# Nanobody mutations against an archaeal toxin

Target sequence: MRIFFTKTSEKQISKLNLRFQDKILKTLEKFEIGEKVDLKKLKGKSDEYRIRVGGYRVILSIKDKDFLVTDVGKRENIYLIFL

Starting nanobody sequence: QVQLVESGGGLVQAGGSLRLSCAVSGRTDNIEGMGWFRQAPGKEREFVAGIRKSVDSTYVADSAKGRFTISRDNAKNSVYLQMDSLKPEDTALYYCAAGESSLRGTLLSEEAYDYWGQGTQVTVSS

The predicted pose of the binder on its target:
């Protein structure tokens, strides 16, 4: 299983300070090898998930057994993206 | 534009130690992620350890956790893999890799690395 990033999510992560970028990436590395993370399946859309990293949310979708990170943001901003 | 040269491989008995070095040269200003991968005969190349330079954040694969340590020396433009408590299953060709500041993957992803060394052989006898 591999993790990829959309241009949108790359831009969102790159705007965070380096410590938060590292925290998000470390959590994704844990997820990549099957370690437990704060994962939740999103209601209303097939194959979409959310990982919580502190005050940030990471949105992923499944693509051919891999995960695509589509959005990263604070809880408030993620609600807006979802709508 | 970036060259990586591994050294420090060799033959060692189980329980022994080796320190691999990766000398980095060329245009290193944009290098952020550095990693060690290994490939045993007949197997796919696998992640061993990685470091994000800007925050000195490290990640070590579960198979090597507690036994291997990745570090860097900025003054020597080098990255190291200290391997302790070596086992026969650690026998492999070890590659150093470096990636620029881009989010094409995590430290575990080969796609995150733009430059690769030629590899140094580590052989662990029982």
């Amino acid at each position: 299983m591999r993790i990829f990033f959309t241009k949108t999510s790359e831009k969102q992560i790159s705007k965070l300070n380096l410590r938060f970028q590292d925290k998000i990436l470390k959590t994704l590395e844990k997820f990549e090898i099957g370690e437990k993370v704060d994962l939740k399946k999103l209601k209303g859309k097939s194959d979409e998930y959310r990982i919580r990293v502190g005050g940030y949310r990471v949105i992923l979708s499944i693509k051919d057994k891999d995960f695509l990170v589509t959005d990263v943001g604070k809880r408030e901003n993620i609600y807006l993206i979802f709508l | 534009q970036v060259q990586l040269v591994e050294s420090g491989g060799g033959l060692v008995q189980a329980g022994g130690s080796l320190r691999l070095s990766c000398a980095v040269s060329g245009r290193t200003d944009n290098i952020e992620g550095m990693g060690w991968f290994r490939q045993a005969p007949g197997k796919e190349r696998e992640f061993v350890a990685g470091i994000r330079k800007s925050v000195d954040s490290t990640y070590v694969a579960d198979s090597a956790k507690g036994r291997f340590t990745i570090s860097r020396d900025n003054a020597k433009n080098s990255v190291y893999l200290q391997m302790d408590s070596l086992k026969p299953e650690d026998t492999a060709l070890y590659y150093c890799a470096a990636g620029e500041s881009s989010l094409r993957g995590t430290l575990l992803s080969e796609e995150a690395y733009d430059y690769w060394g030629q590899g140094t052989q580590v052989t662990v006898s029982s």

The target is a cytotoxic translational repressor of a toxin-antitoxin system from DPANN archaea, possibly a single domain of it. The site spans a strand (Arg2 to Phe5) and helices bearing Glu10, Asp22, Leu25, Lys26, Glu29 and Glu32. Initially, the nanobody's CDR2 lies along the Asp22 to Glu29 stretch, while CDR3 reaches Glu10, Leu25, Glu29, Glu32 and Arg2.

Numbering is sequential along each chain, with no antibody scheme. Residues discussed here belong to the target if numbered 35 or below, and to the binder if 52 or above. Every structure and outcome is computed, and none is measured.

## CDR2 along the helix

The first design, Y59V, ranks higher than the start and becomes the running best. Valine keeps the tyrosine's contact with target Glu29 but gives up Ile33, which binder Leu108 picks up. Ser57 loses its hydrogen bond to Lys26, and framework Asp62 no longer sits near target Glu35. Relief of that like-charge pairing may explain the gain.

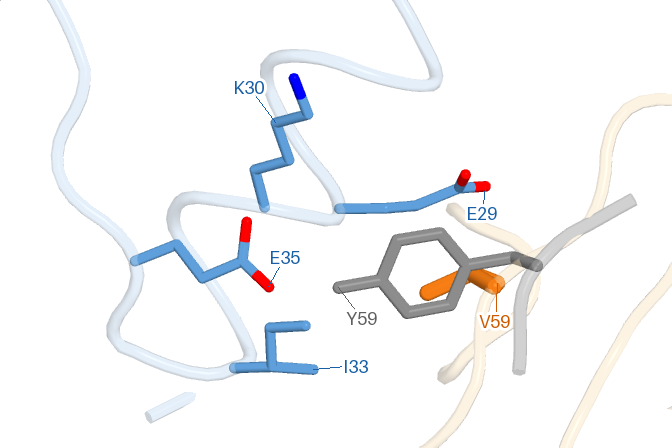
Y59V near target Glu29, Lys30, Ile33 and Glu35, with the old side chain gray, the new one orange and target residues blue. These views use one predicted model apiece and draw its polar contacts as dashes; the text follows the consensus of the predictions, so the two can differ.

S57H ranks far lower than the running best and is set aside. Serine donates a hydrogen bond to target Asp22, whereas the larger histidine rests against Lys26 and bonds to Glu29. Binder Thr58 also loses its backbone bond to Lys26, so the new contacts apparently fail to repay the old.

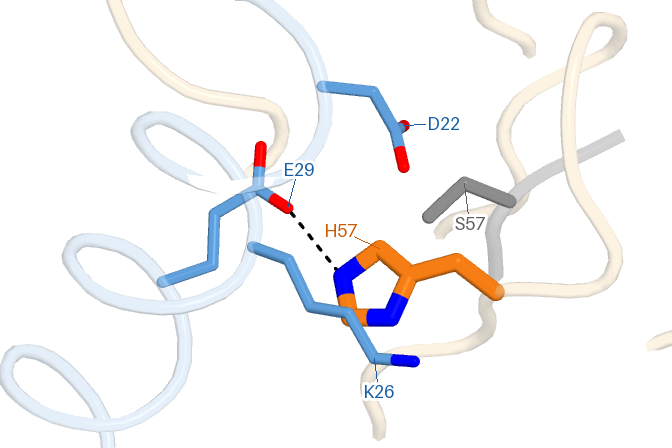
S57H with target Asp22, Lys26 and Glu29.

## The CDR3 leucines and their surroundings

L108K is a much poorer predicted binder. Leucine lies against target Glu29, Glu32 and Ile33, but the lysine variant cannot be placed reliably. Although a positive charge might seem to suit two glutamates, this spot probably needs nonpolar contact with their carbon stems and the isoleucine.

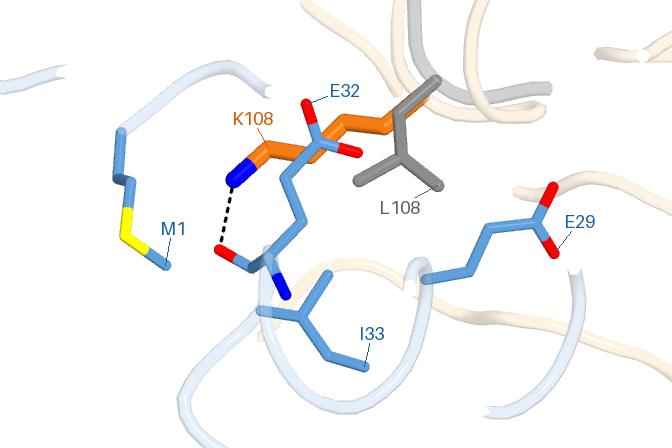
L108K with target Met1, Glu29, Glu32 and Ile33.

Together, L103I and L107Q are greatly inferior by the score. Ile103 keeps target Glu10 and Ile13 and adds Phe5 and Ser14, but leaves Leu25. Gln107 adds a hydrogen bond to Glu29. In CDR2, Arg52 also leaves Leu25, and Thr58 loses Lys26. Uncovering the hydrophobic Leu25 may be the cost, though neither mutation can be blamed alone.

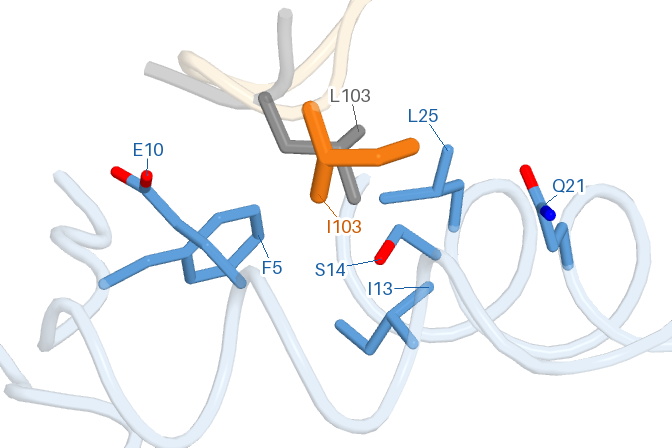
L103I with target Phe5, Glu10, Ile13, Ser14, Gln21 and Leu25.

Combining V55H in CDR2 with L103D is predicted to impair binding severely, and no dependable complex emerges. Val55 previously touched target Asp22, while Leu103 met Glu10, Ile13 and Leu25. An aspartate among hydrophobic residues and beside a glutamate is a plausible liability, but the histidine may contribute.

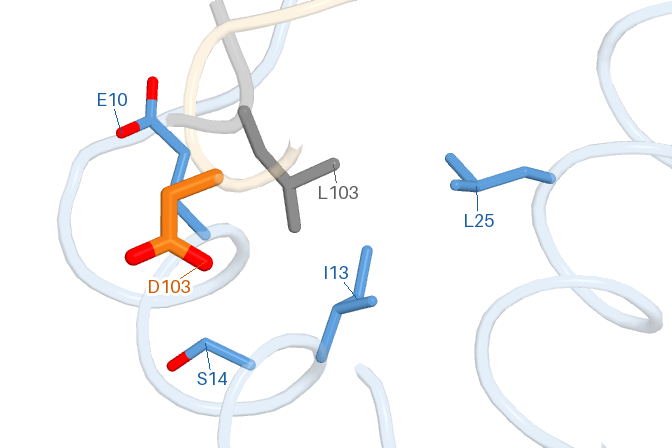
L103D, overlaid on the earlier design's pose, with target Glu10, Ile13, Ser14 and Leu25.

## The strand edge and the helical face

With S102P and S109N in CDR3, the design is a better predicted binder, and both mutations carry forward. Ser102 had no stable contact, and Ser109 only grazed target Arg2. Proline now touches Ser14, and asparagine hydrogen-bonds to the backbone of Ile3. Ser57 regains Lys26, while Leu103 leaves Ile13. A stiffer loop and an amide that reaches the strand could both help; their shares are unresolved.

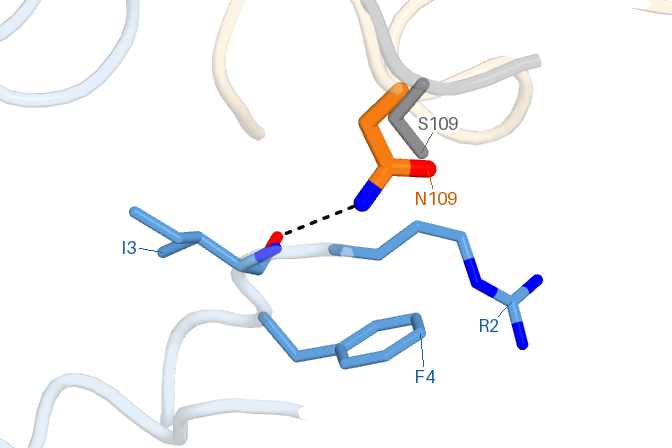
S109N with target Arg2, Ile3 and Phe4.

On this background, S57H ranks far below the running best. Histidine again touches target Lys26 and bonds to Glu29, replacing serine's hydrogen bonds to Asp22 and Lys26. Leu108 gains Arg2, but Thr58 loses Lys26 and Pro102 loses Ser14. Losing Asp22 again looks costly.

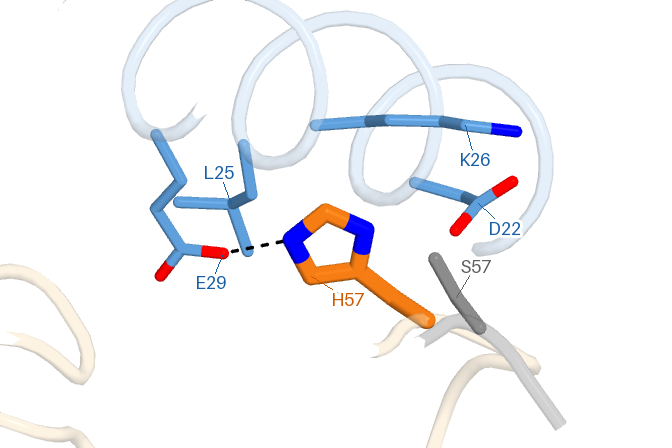
S57H with target Asp22, Leu25, Lys26 and Glu29.

The pair S54R and P102I is predicted to impair binding greatly. Where serine only brushed target Leu18, arginine leans on it and forms a salt bridge with Asp22. Ile102 meets Leu25 instead of Ser14, and Leu103 regains Ile13. However, Arg52 loses its Asp22 salt bridge and Ser57 loses both hydrogen bonds. The new arginine may displace existing partners, although the proline's removal confounds that reading.

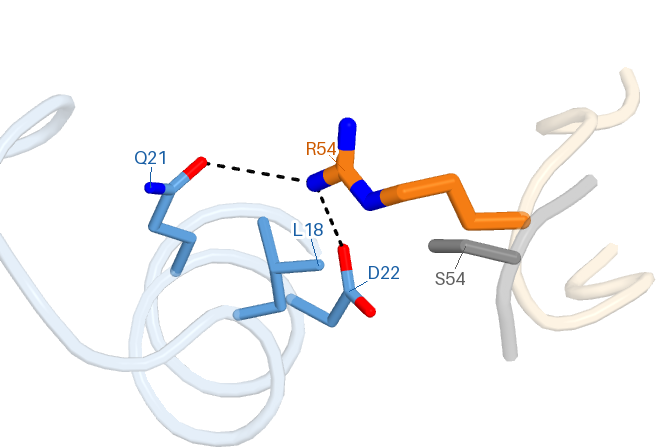
S54R with target Leu18, Gln21 and Asp22.

V59Y, which restores the original tyrosine, is superior by the score and becomes the running best. Either residue touches target Glu29, so the changes lie elsewhere. Binder Arg104 gains a backbone-to-backbone hydrogen bond with Phe5, Pro102 meets Glu10, and Val55 reaches Gln21. Arg52 and Val55 leave Asp22, and Ser57 leaves Lys26. With Pro102 and Asn109 present, tyrosine seems to favor a seating that engages the strand better.

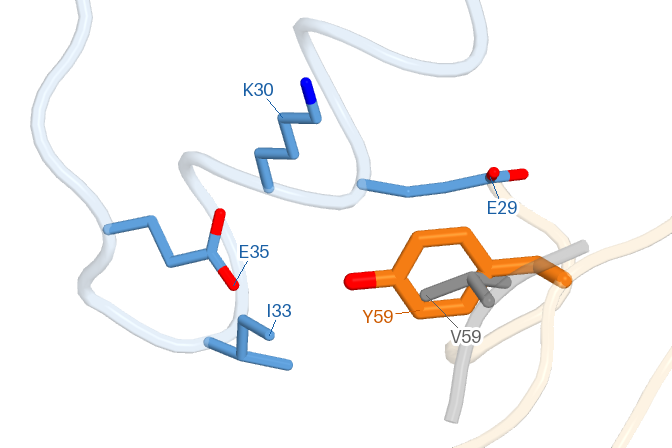
V59Y with target Glu29, Lys30, Ile33 and Glu35.

S57N with P102G ranks much lower, and the model finds no trustworthy binding arrangement. Serine had bonded to target Asp22, and proline had touched Glu10. Asparagine might alter the bond's geometry, and glycine might loosen CDR3, but the effects cannot be separated.

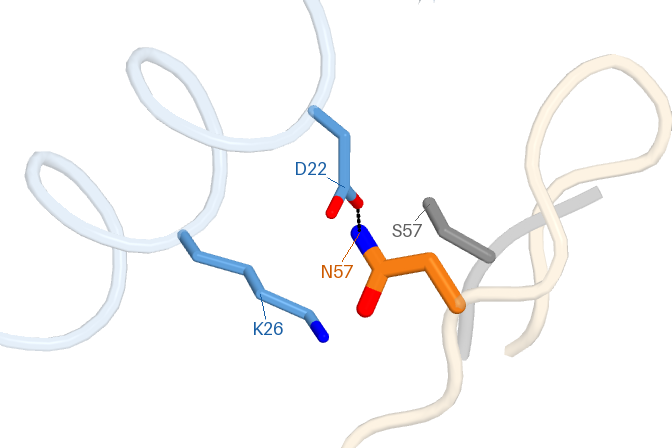
S57N with target Asp22 and Lys26.

## CDR3 near the strand and Glu29

N109W is far inferior by the score. Asparagine touches target Arg2 and Phe4 and bonds to the Ile3 backbone. Tryptophan keeps only Arg2 of these and hydrogen-bonds to Glu32 instead. Pro102 loses Glu10, Tyr59 shifts from Glu29 to Ile33, and Val55 leaves Gln21 as it and Arg52 return to Asp22. The bulky ring seems to cost the strand anchor and shift the whole interface.

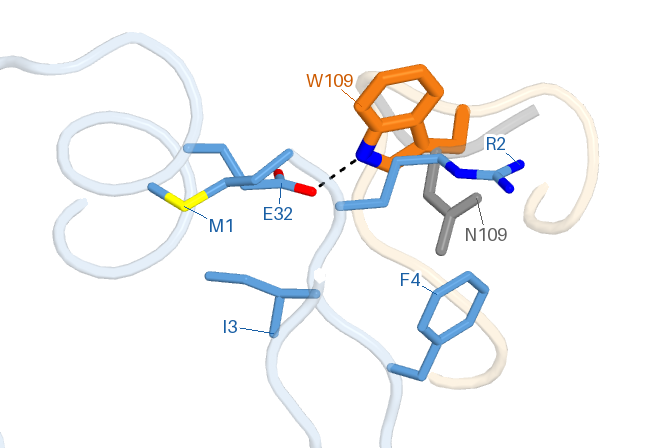
N109W with target Met1, Arg2, Ile3, Phe4 and Glu32.

L107H makes a much poorer predicted binder. Leucine by now only skims target Glu29, while histidine presses against it and bonds through both backbone and side chain. Yet Arg104 loses Phe5, Pro102 loses Glu10, and Val55 loses Gln21. Tighter local contact with Glu29 may pull the loop away from more valuable partners.

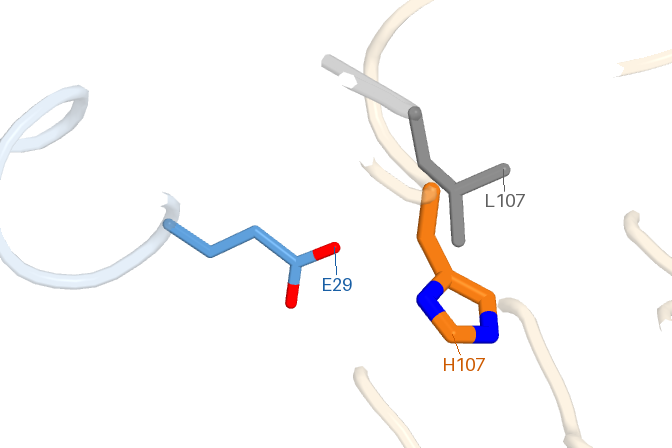
L107H with target Glu29.

## Charged positions and the center of CDR2

R52K plus Y59E ranks far lower and yields no credible docked structure. Arg52 had covered target Leu25 and formed a salt bridge with Glu29, which Tyr59 also touched. Lysine keeps the charge but lacks arginine's broad guanidinium group, and glutamate brings negative charge toward Glu29. Either could be responsible.

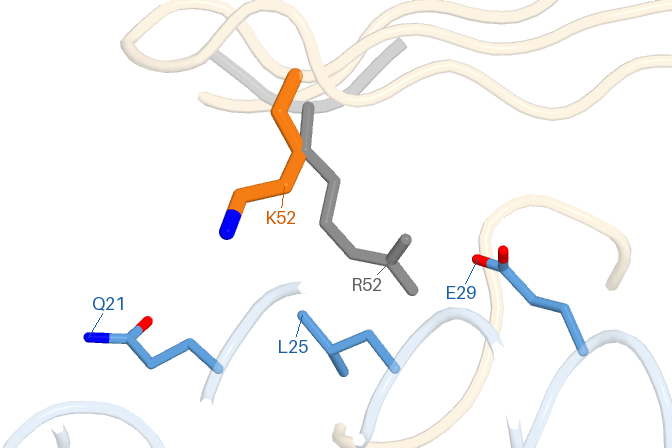
R52K, overlaid on the earlier design's pose, with target Gln21, Leu25 and Glu29.

For R104V, the prediction is a large impairment of binding, with the nanobody's placement left uncertain. Arginine's hydrogen bond to target Phe5 uses only backbone atoms, which valine also has, so the contacts do not explain the loss. Loop shape or charge may matter.

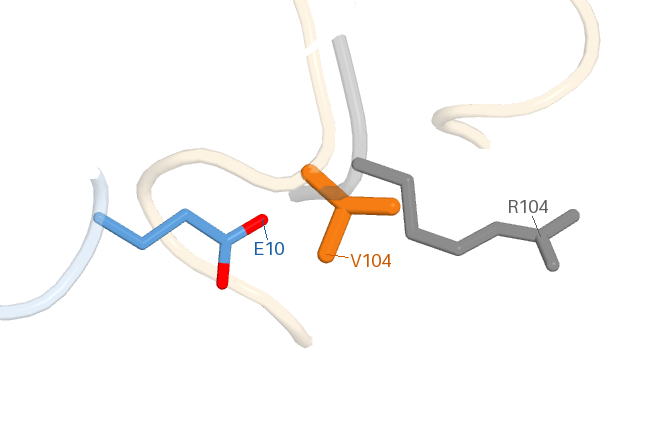
R104V with target Glu10.

S57H, now alongside Tyr59, Pro102 and Asn109, is predicted to improve binding and is kept. Histidine preserves serine's hydrogen bond to target Asp22, adds one to Glu29, and nestles against Leu25, Lys26 and Glu29. Arg52 moves its salt bridge from Glu29 to Glu10, and Thr106 leaves Glu29. The previous S57H design differs only in having Val59, which suggests that tyrosine allows a seating in which the imidazole spans both acids.

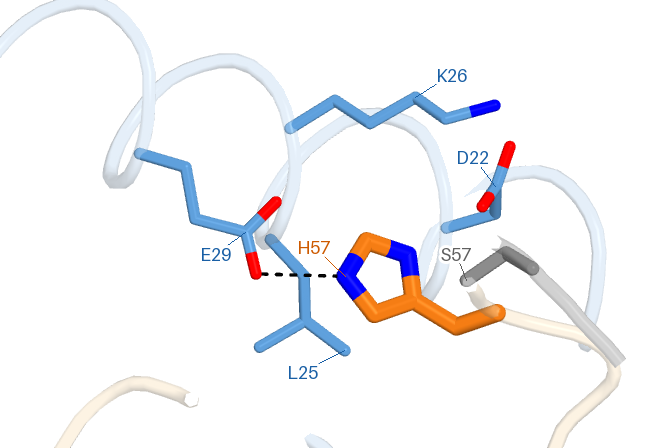
S57H with target Asp22, Leu25, Lys26 and Glu29.

E111I ranks far below the running best, and its complex cannot be modelled with confidence. Glutamate forms a salt bridge with target Arg2 and lies against Phe4. Isoleucine could suit the aromatic ring but cannot pair with the arginine, so the charge probably matters.

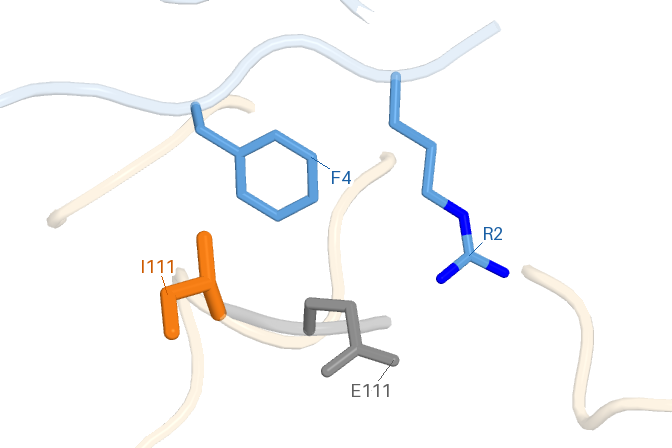
E111I with target Arg2 and Phe4.

## The resulting complex

The best design overall carries S57H, S102P and S109N. It ranks far higher than the start, and its interface is predicted with confidence.

Final sequence: QVQLVESGGGLVQAGGSLRLSCAVSGRTDNIEGMGWFRQAPGKEREFVAGIRKSVDHTYVADSAKGRFTISRDNAKNSVYLQMDSLKPEDTALYYCAAGESPLRGTLLNEEAYDYWGQGTQVTVSS

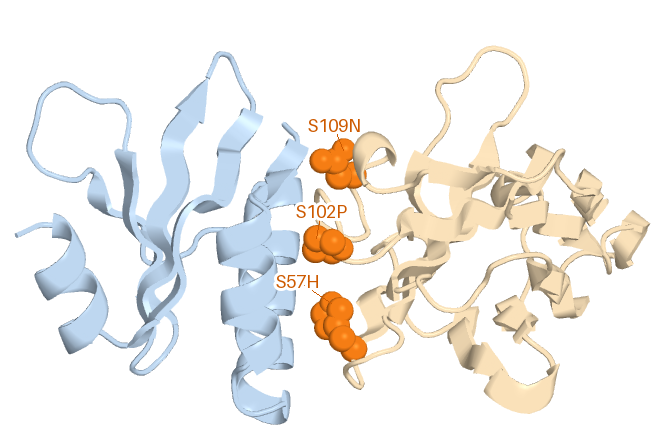
The whole final complex, with the target pale blue, the binder pale orange and side chains that differ from the start as orange spheres.

## What the target wants

The predictions favor a binder that holds both the strand and the helices. At the strand, binder Arg104 and Thr106 pair their backbones with target Phe5 and Ile3. Position 109 favors a compact amide that reaches the Ile3 backbone, and position 111 an acid facing Arg2.

On the helices, the favored arrangement has Arg52 pairing with target Glu10 and covering Leu25, with Pro102 against Lys7 and Glu10. Position 57 needs a hydrogen bond to Asp22. Histidine supplies it while also reaching Glu29, but only in the design with Tyr59. Nonpolar Leu108 suits the surface of Glu29 and Glu32.

The predictions disfavor lysine at 108, tryptophan at 109, histidine at 107, and branched hydrophobic residues at 104 or 111. Acids at 59 or 103 and replacements for Pro102 also fare poorly, though only paired mutations test them. Above all, avoid adding a local contact at the expense of the bonds to the strand or Asp22.